Interviewer: What is the target?

Designer: An acyl carrier protein from Streptomycetaceae, or possibly one domain of it. The binder is an antibody Fv. The structures and effects discussed here all come from computation, with no experimental measurement.

Interviewer: The target sequence is MRHLAGTAAQALVQRVARLLEIPEDQIDHRRPLRDLGLNSLMATQLRAELCSDWGLDVSAGRLLGPDSLHRILATIA

And the starting Fv is VH: EVKLVESEGGLVQPGSSMKFSCTASGFTFSDFEMAWVRQVPGKGLEWVANIFFYPGFTDYLDSLKSRFIISRDNAKNILYLQMSSLKSEDTATYYCARAARGLYFDYWGQGTTLTVSS VL: DIVMTQSQKFMSTSVGDRVSVTCKASQNIEDRLAWYQQKPGQSPKALIYSASTRASGVPDRFTGSGSGTDFTLTINNVQSEDLAYFCQQFSGSSDTFGGGTKLEIK

The predicted pose of the binder on its target:
Amino acid sequence: MRHLAGTAAQALVQRVARLLEIPEDQIDHRRPLRDLGLNSLMATQLRAELCSDWGLDVSAGRLLGPDSLHRILATIA
Amino acid sequence: EVKLVESEGGLVQPGSSMKFSCTASGFTFSDFEMAWVRQVPGKGLEWVANIFFYPGFTDYLDSLKSRFIISRDNAKNILYLQMSSLKSEDTATYYCARAARGLYFDYWGQGTTLTVSS
Amino acid sequence: DIVMTQSQKFMSTSVGDRVSVTCKASQNIEDRLAWYQQKPGQSPKALIYSASTRASGVPDRFTGSGSGTDFTLTINNVQSEDLAYFCQQFSGSSDTFGGGTKLEIK
């Protein structure tokens, strides 16, 4: 299994920006995604994309949980 | 194998500026979140700042964010801490630290001492 | 900010004892807590992360327990070195430490 942390982190940020319709540089990385507007449909889609494109298994519960975007990015790295 | 080596410390007067560097080896530096943590002799540890690997966002201890700047050079594998308007309470040993995926600091440098004294 | 409190600054103990170091968070941090050991003149060394998971190479005489706000590091078979122990939270936007607990061997 190849370690692709930096590329996966970039991809996650880009896809979150797209889903939430927020410019990447305006995403507050210190807040949970749910507080930024991520809903269960978006989380399911995001999980599917992470699994499909990167082989990463990040649960929808984690994506909708209390962890900030920063903490989510740090754990997939 | 993993090594973090802080630059030489110093004695400076209040109001001065100073910059520490930390040279990293033994791992892919650009993949890791990095931090500075300081310790007053005989006292506890205090997180100073961290910097994410990409897109490089930063966070600071609130009381320091107007005076301290964390940065990194991924081409040279160097972490920096720029400190300005130094005060006597900034006297401490400063550690470079690497953050692990388990959300803890798994490697620390040897530490470098800043003394701010009039 | 989340305040981490280690109420015992110093603890007297003897070689071979079992000792418990406590850490209290000012709000629920789930399991987002690490423990560090520091020997005199040395940098900190990670012992425990995620409240109860031992870091690589850490002997099983060190165990972590607790969740939410109350956390304990249990040290079995205390050795003759003069050591300090610190907790740290990773739940909020900052990474605050407890004030530390120093073991004094009698």

Where is the site?

Designer: It spans the target's first helix, around A5 to V13, the loop residues H29 and R30, and the stretch from R62 to the terminal A77. Target residues have no prefix, so H70 is a target histidine. H: and L: mark the binder's heavy and light chains, each numbered sequentially.

Interviewer: The starting design is our first incumbent. What does H:E33→S do?

Designer: It is predicted to impair binding severely. The glutamate, in CDR-H1, hydrogen-bonds to H70, and with serine no reliable pose emerges. Serine is probably too short to reach that histidine.

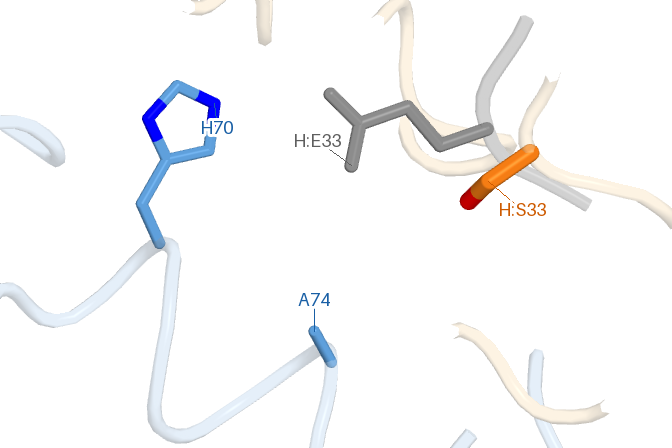
H:E33→S beside H70 and A74, with the old side chain gray, the new one orange and target residues blue. Each close-up shows one of several predicted models, with close polar atoms joined by dashes; a bond that most other predictions lack is treated as absent in the text.

Interviewer: How about H:F52→Y/H:R101→K/L:D95→Y?

Designer: The predicted effect is strongly negative. In the incumbent, H:F52 lies against H70, L73 and A74, H:R101 hydrogen-bonds to the A77 backbone, and L:D95 forms a salt bridge with R71. Tyrosine cannot keep that charge pairing, but the variant has no dependable pose, and no single mutation can be blamed.

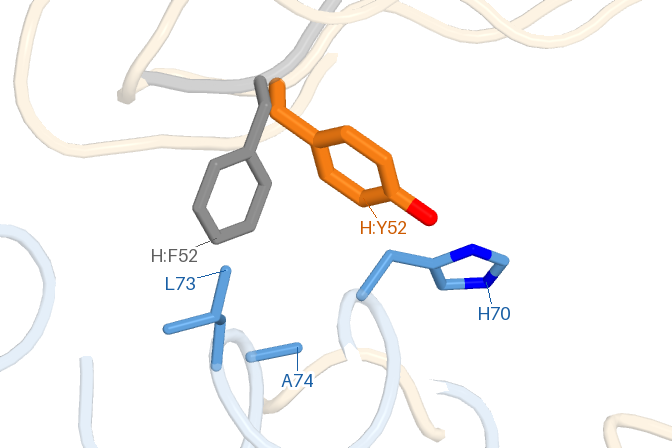
H:F52→Y with H70, L73 and A74.

Interviewer: And H:D31→S/H:F53→H/H:R101→Y?

Designer: This step is expected to reduce affinity sharply, leaving the pose uncertain. H:D31 only grazes H3 and G6, whereas H:F53 covers G6, A9 and A77. Histidine may be too polar for that patch, and tyrosine may not reproduce the arginine's bond to A77.

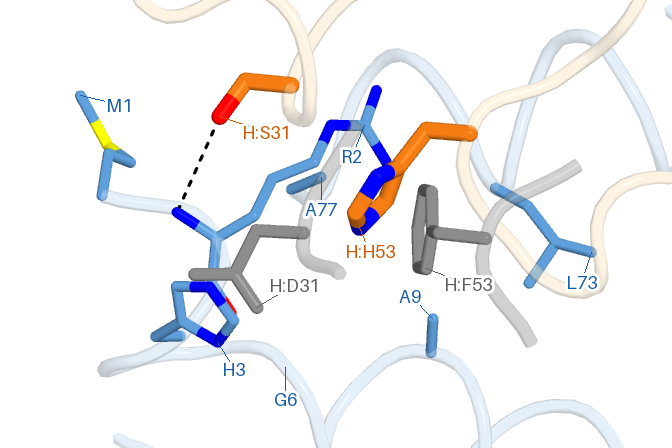
H:F53→H and H:D31→S near H3, G6, A9 and A77.

Interviewer: What happens with H:P55→K?

Designer: It is predicted to stabilize the complex greatly, and becomes the incumbent. Neither residue holds a lasting contact with the target. Elsewhere, H:D31 gains contact with A5, H:F53 with A5 and A74, and L:E30 is no longer close to the like-charged D67. Removing proline may let CDR-H2 settle differently, though the contacts don't establish that.

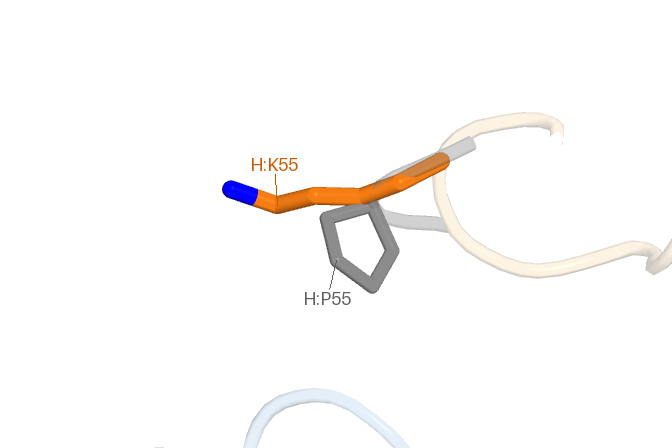
H:P55→K, with no target residue near enough to draw.

Interviewer: With that lysine in place, what about H:F57→Y?

Designer: Predicted binding is essentially unchanged, so the incumbent stays. Either ring rests against H29, and the hydroxyl finds no new partner.

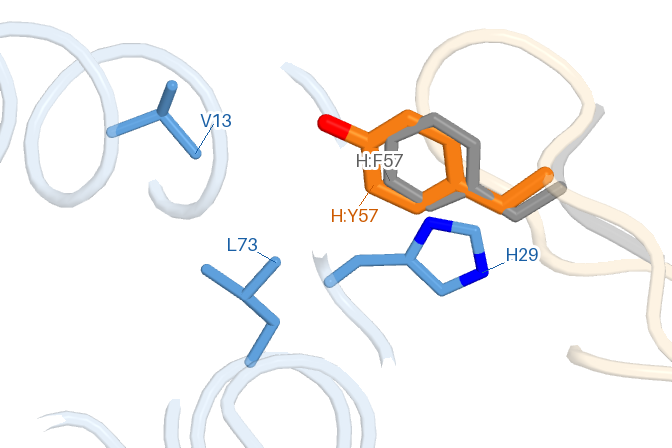
H:F57→Y with V13, H29 and L73.

Interviewer: And combined, as H:F57→Y/H:D59→Y/H:R101→K?

Designer: That is expected to enhance affinity, and all three are carried forward. H:Y59 gives up the aspartate's salt bridge to R30 but keeps a hydrogen bond to H29, while its ring lies against H29, R30 and H70. H:K101 preserves the bond to the A77 backbone and also packs there. H:Y57 still meets H29. As it was neutral alone, the gain probably involves the other two mutations, which this step doesn't separate.

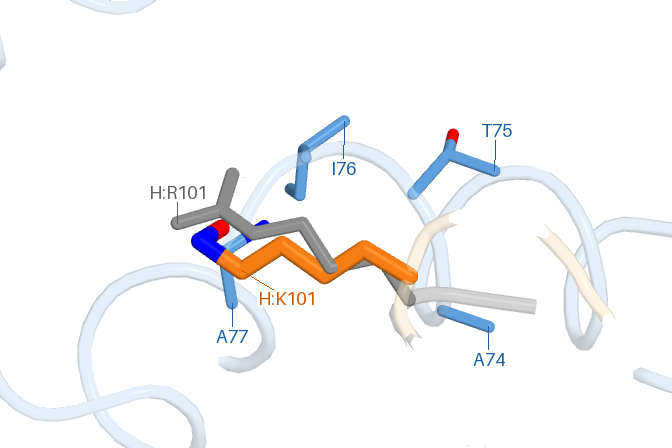
H:R101→K beside A74, T75, I76 and A77.

Interviewer: From this incumbent, what does H:Y57→R do?

Designer: It is predicted to destabilize the complex substantially. The ring's contact with H29 gives way to a hydrogen bond to the L20 backbone, and the pose moves. H:D31 loses A5 and H:Y54 loses G6. With phenylalanine and tyrosine about equal, an aromatic ring seems to be what suits this position.

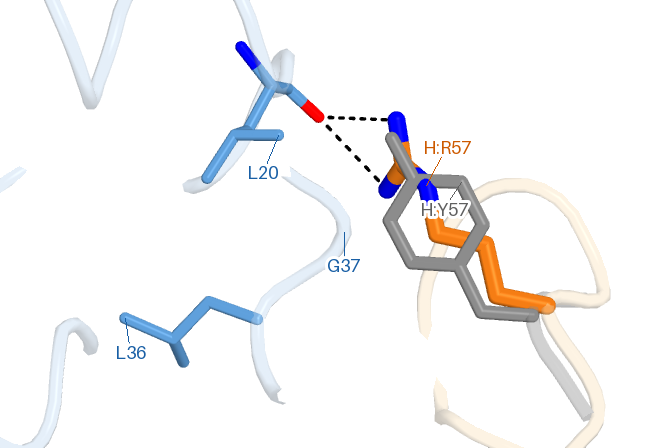
H:Y57→R near L20, L36 and G37, with the old binder laid onto the new pose.

Interviewer: What about H:F52→I/H:Y54→Q/H:Y57→T?

Designer: Predicted affinity falls steeply, and no trustworthy pose is found. These mutations strip CDR-H2 of the rings covering H70, L73 and A74, the first helix at G6, A9, Q10 and V13, and H29. The smaller replacements probably cannot fill the same space, though their separate costs are unknown.

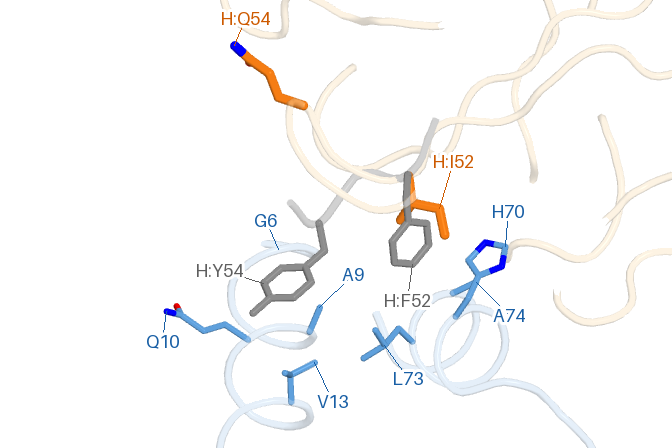
H:F52→I and H:Y54→Q near V13, H70 and L73, with the variant laid onto the earlier pose.

Interviewer: In the light chain, L:G92→P?

Designer: The predicted effect is negative. This CDR-L3 glycine hydrogen-bonds through its backbone to S68 and R71. Proline keeps the S68 bond and adds packing there, but loses R71, which L:S91 picks up. Packing against P66, T75 and A77 is lost elsewhere. Proline's rigidity and missing amide hydrogen may suit this loop poorly.

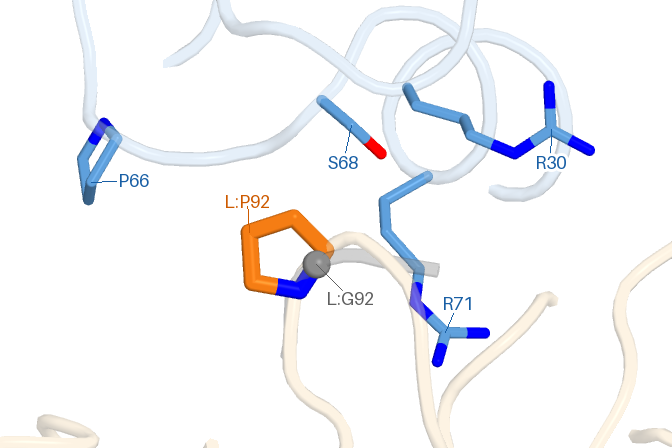
L:G92→P with R30, P66, S68 and R71.

Interviewer: And L:E30→W?

Designer: No real change in affinity is expected, and the glutamate stays. Both side chains touch P66 from CDR-L1. Tryptophan removes a negative charge near D67, but that apparent repulsion seems to matter little.

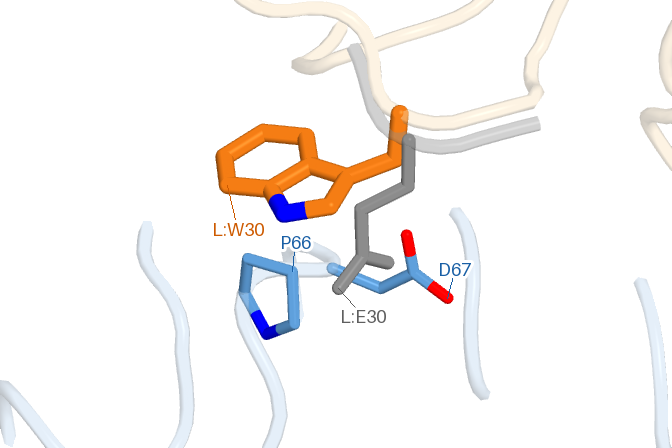
L:E30→W beside P66 and D67.

Interviewer: How does H:E33→S/H:F52→Y/L:F90→Y fare?

Designer: It is predicted to impair binding badly, without a credible pose. H:E33 and H:F52 both contact H70 in the incumbent, and the L:F90 backbone bonds to R71. The serine was already damaging alone, so it could account for this, leaving the two tyrosines unjudged.

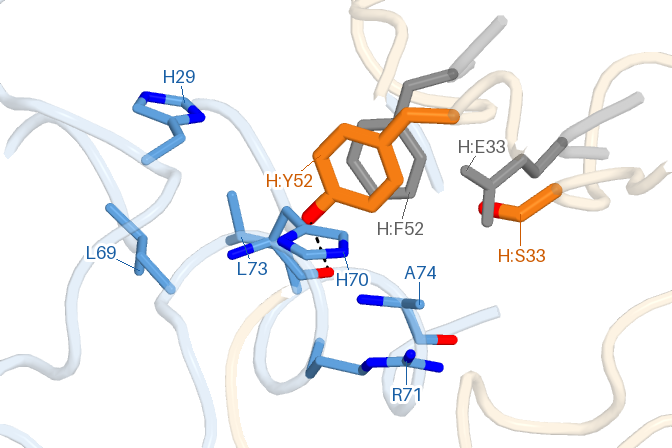
H:F52→Y and H:E33→S around H70, R71, L73 and A74.

Interviewer: What about H:K101→L?

Designer: A large reduction in affinity is expected. Leucine's side chain cannot hydrogen-bond to the A77 backbone, and it keeps no stable target contact from CDR-H3. H:D31 also lets go of A5, and H:T58 of R30. A new salt bridge between H:K55 and E24 doesn't compensate. Arginine and lysine both reach A77, which suggests a need for a long, positively charged donor.

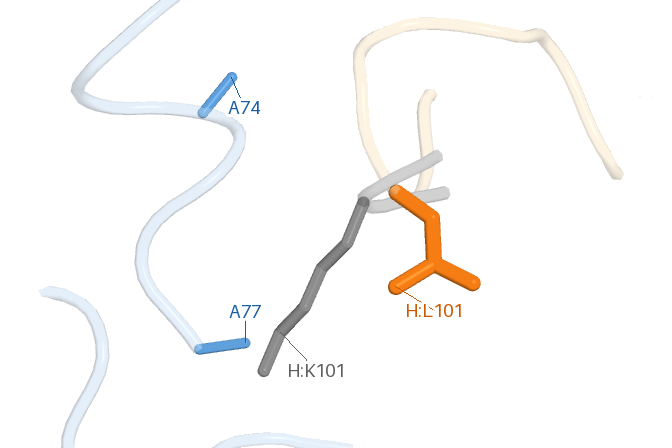
H:K101→L beside A74 and A77.

Interviewer: And L:S91→T?

Designer: This mutation is predicted to destabilize the complex. Serine just brushes R71, while threonine touches P66 and makes backbone hydrogen bonds with S68, and H:E33 gains a salt bridge to R71. However, H:D31 loses A5 and H:K101 loses its packing against A77. The local gains may come at the expense of the far side of the interface.

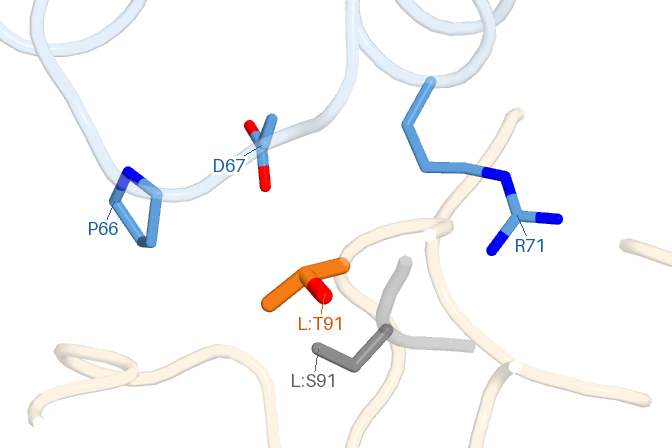
L:S91→T with P66, D67 and R71.

Interviewer: What does H:F53→L/H:Y57→S/L:S94→D do?

Designer: The predicted effect is heavily negative. H:F53 contacts A5, A74 and A77, whereas leucine hardly reaches even A77. Serine leaves H29, and although H:Y54 moves against it, the bonds from H:E33 to H70 and H:D31 to A5 disappear. L:D94 keeps the backbone bond to R71, so the lost rings are the likelier cause.

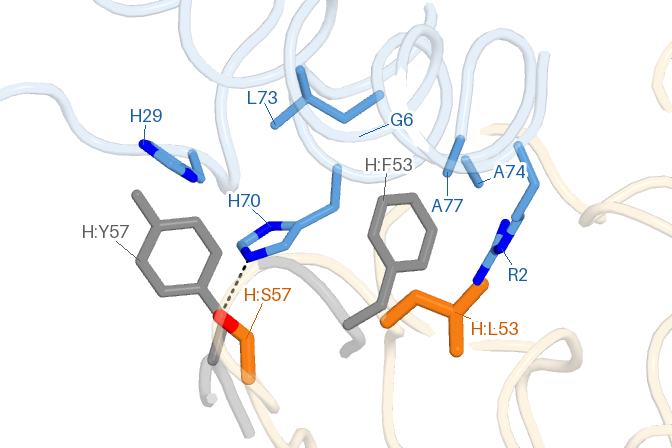
H:F53→L and H:Y57→S near G6, H29, A74 and A77.

Interviewer: How about H:Y54→D/H:K101→L/L:S93→Y?

Designer: It is expected to reduce affinity. The pose changes, with aspartate touching only T7 where the ring covered G6 through V13, and leucine skimming A74, T75 and A77. L:Y93 trades serine's hydrogen bond to H70 for backbone bonds to S68 and H70, plus packing against R30. The loss is milder than with leucine alone, perhaps because the new pose offers other contacts.

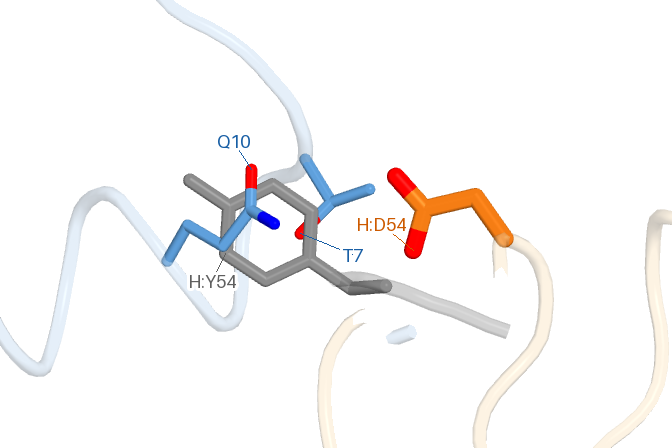
H:Y54→D near T7 and Q10, with the old binder laid onto the new pose.

Interviewer: And H:D31→N/H:Y59→D/H:K101→G?

Designer: The step is predicted to impair binding drastically, and no convincing pose remains. It alters the residue bonded to the A5 backbone, removes the ring against H29, R30 and H70, and deletes the side chain reaching A77. Aspartate at H:59 worked in earlier poses, so glycine is a plausible culprit, though it isn't tested alone.

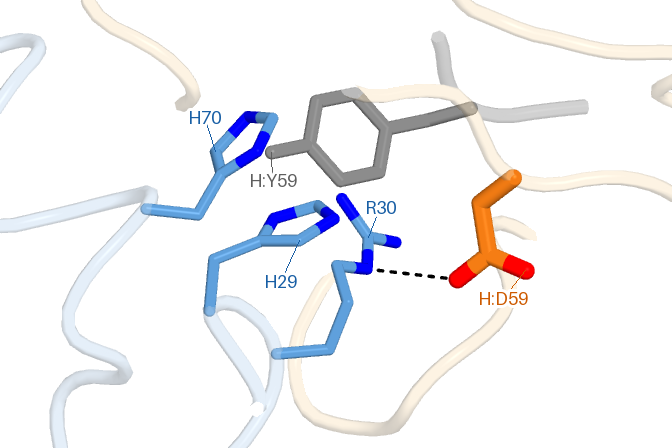
H:Y59→D with H29, R30 and H70.

Interviewer: Which design comes out best overall?

Designer: The one carrying H:P55→K/H:F57→Y/H:D59→Y/H:R101→K. It is predicted to bind far better than the start, with a confidently modelled interface. Its sequence is VH: EVKLVESEGGLVQPGSSMKFSCTASGFTFSDFEMAWVRQVPGKGLEWVANIFFYKGYTYYLDSLKSRFIISRDNAKNILYLQMSSLKSEDTATYYCARAAKGLYFDYWGQGTTLTVSS VL: DIVMTQSQKFMSTSVGDRVSVTCKASQNIEDRLAWYQQKPGQSPKALIYSASTRASGVPDRFTGSGSGTDFTLTINNVQSEDLAYFCQQFSGSSDTFGGGTKLEIK

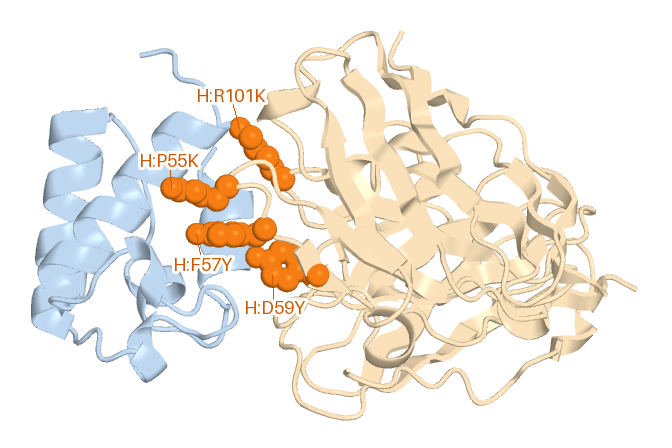
The whole final complex, with the target pale blue, the binder pale orange and side chains that differ from the start as orange spheres.

Interviewer: So what does this target want from a binder?

Designer: The predictions favor glutamate at H:33 for H70, and a long, positive hydrogen-bond donor at H:101 for the A77 backbone. They favor an aromatic CDR-H2, with H:F52 and H:F53 against the last helix and nearby alanines, H:Y54 along the first helix, phenylalanine or tyrosine at H:57 against H29, and probably tyrosine at H:59. Much of that evidence comes from combined mutations. Lysine is preferred to proline at H:55, apparently for indirect reasons.

In the light chain, the best model has CDR-L3 backbone bonds to S68 and R71, with salt bridges from L:D95 to R71 and L:R32 to D67. The predictions argue against proline at L:92, threonine at L:91, serine at H:33, arginine at H:57 and leucine at H:101, and against shrinking the CDR-H2 rings. New contacts that come at the cost of those around A5 and A77 tend to be a poor trade.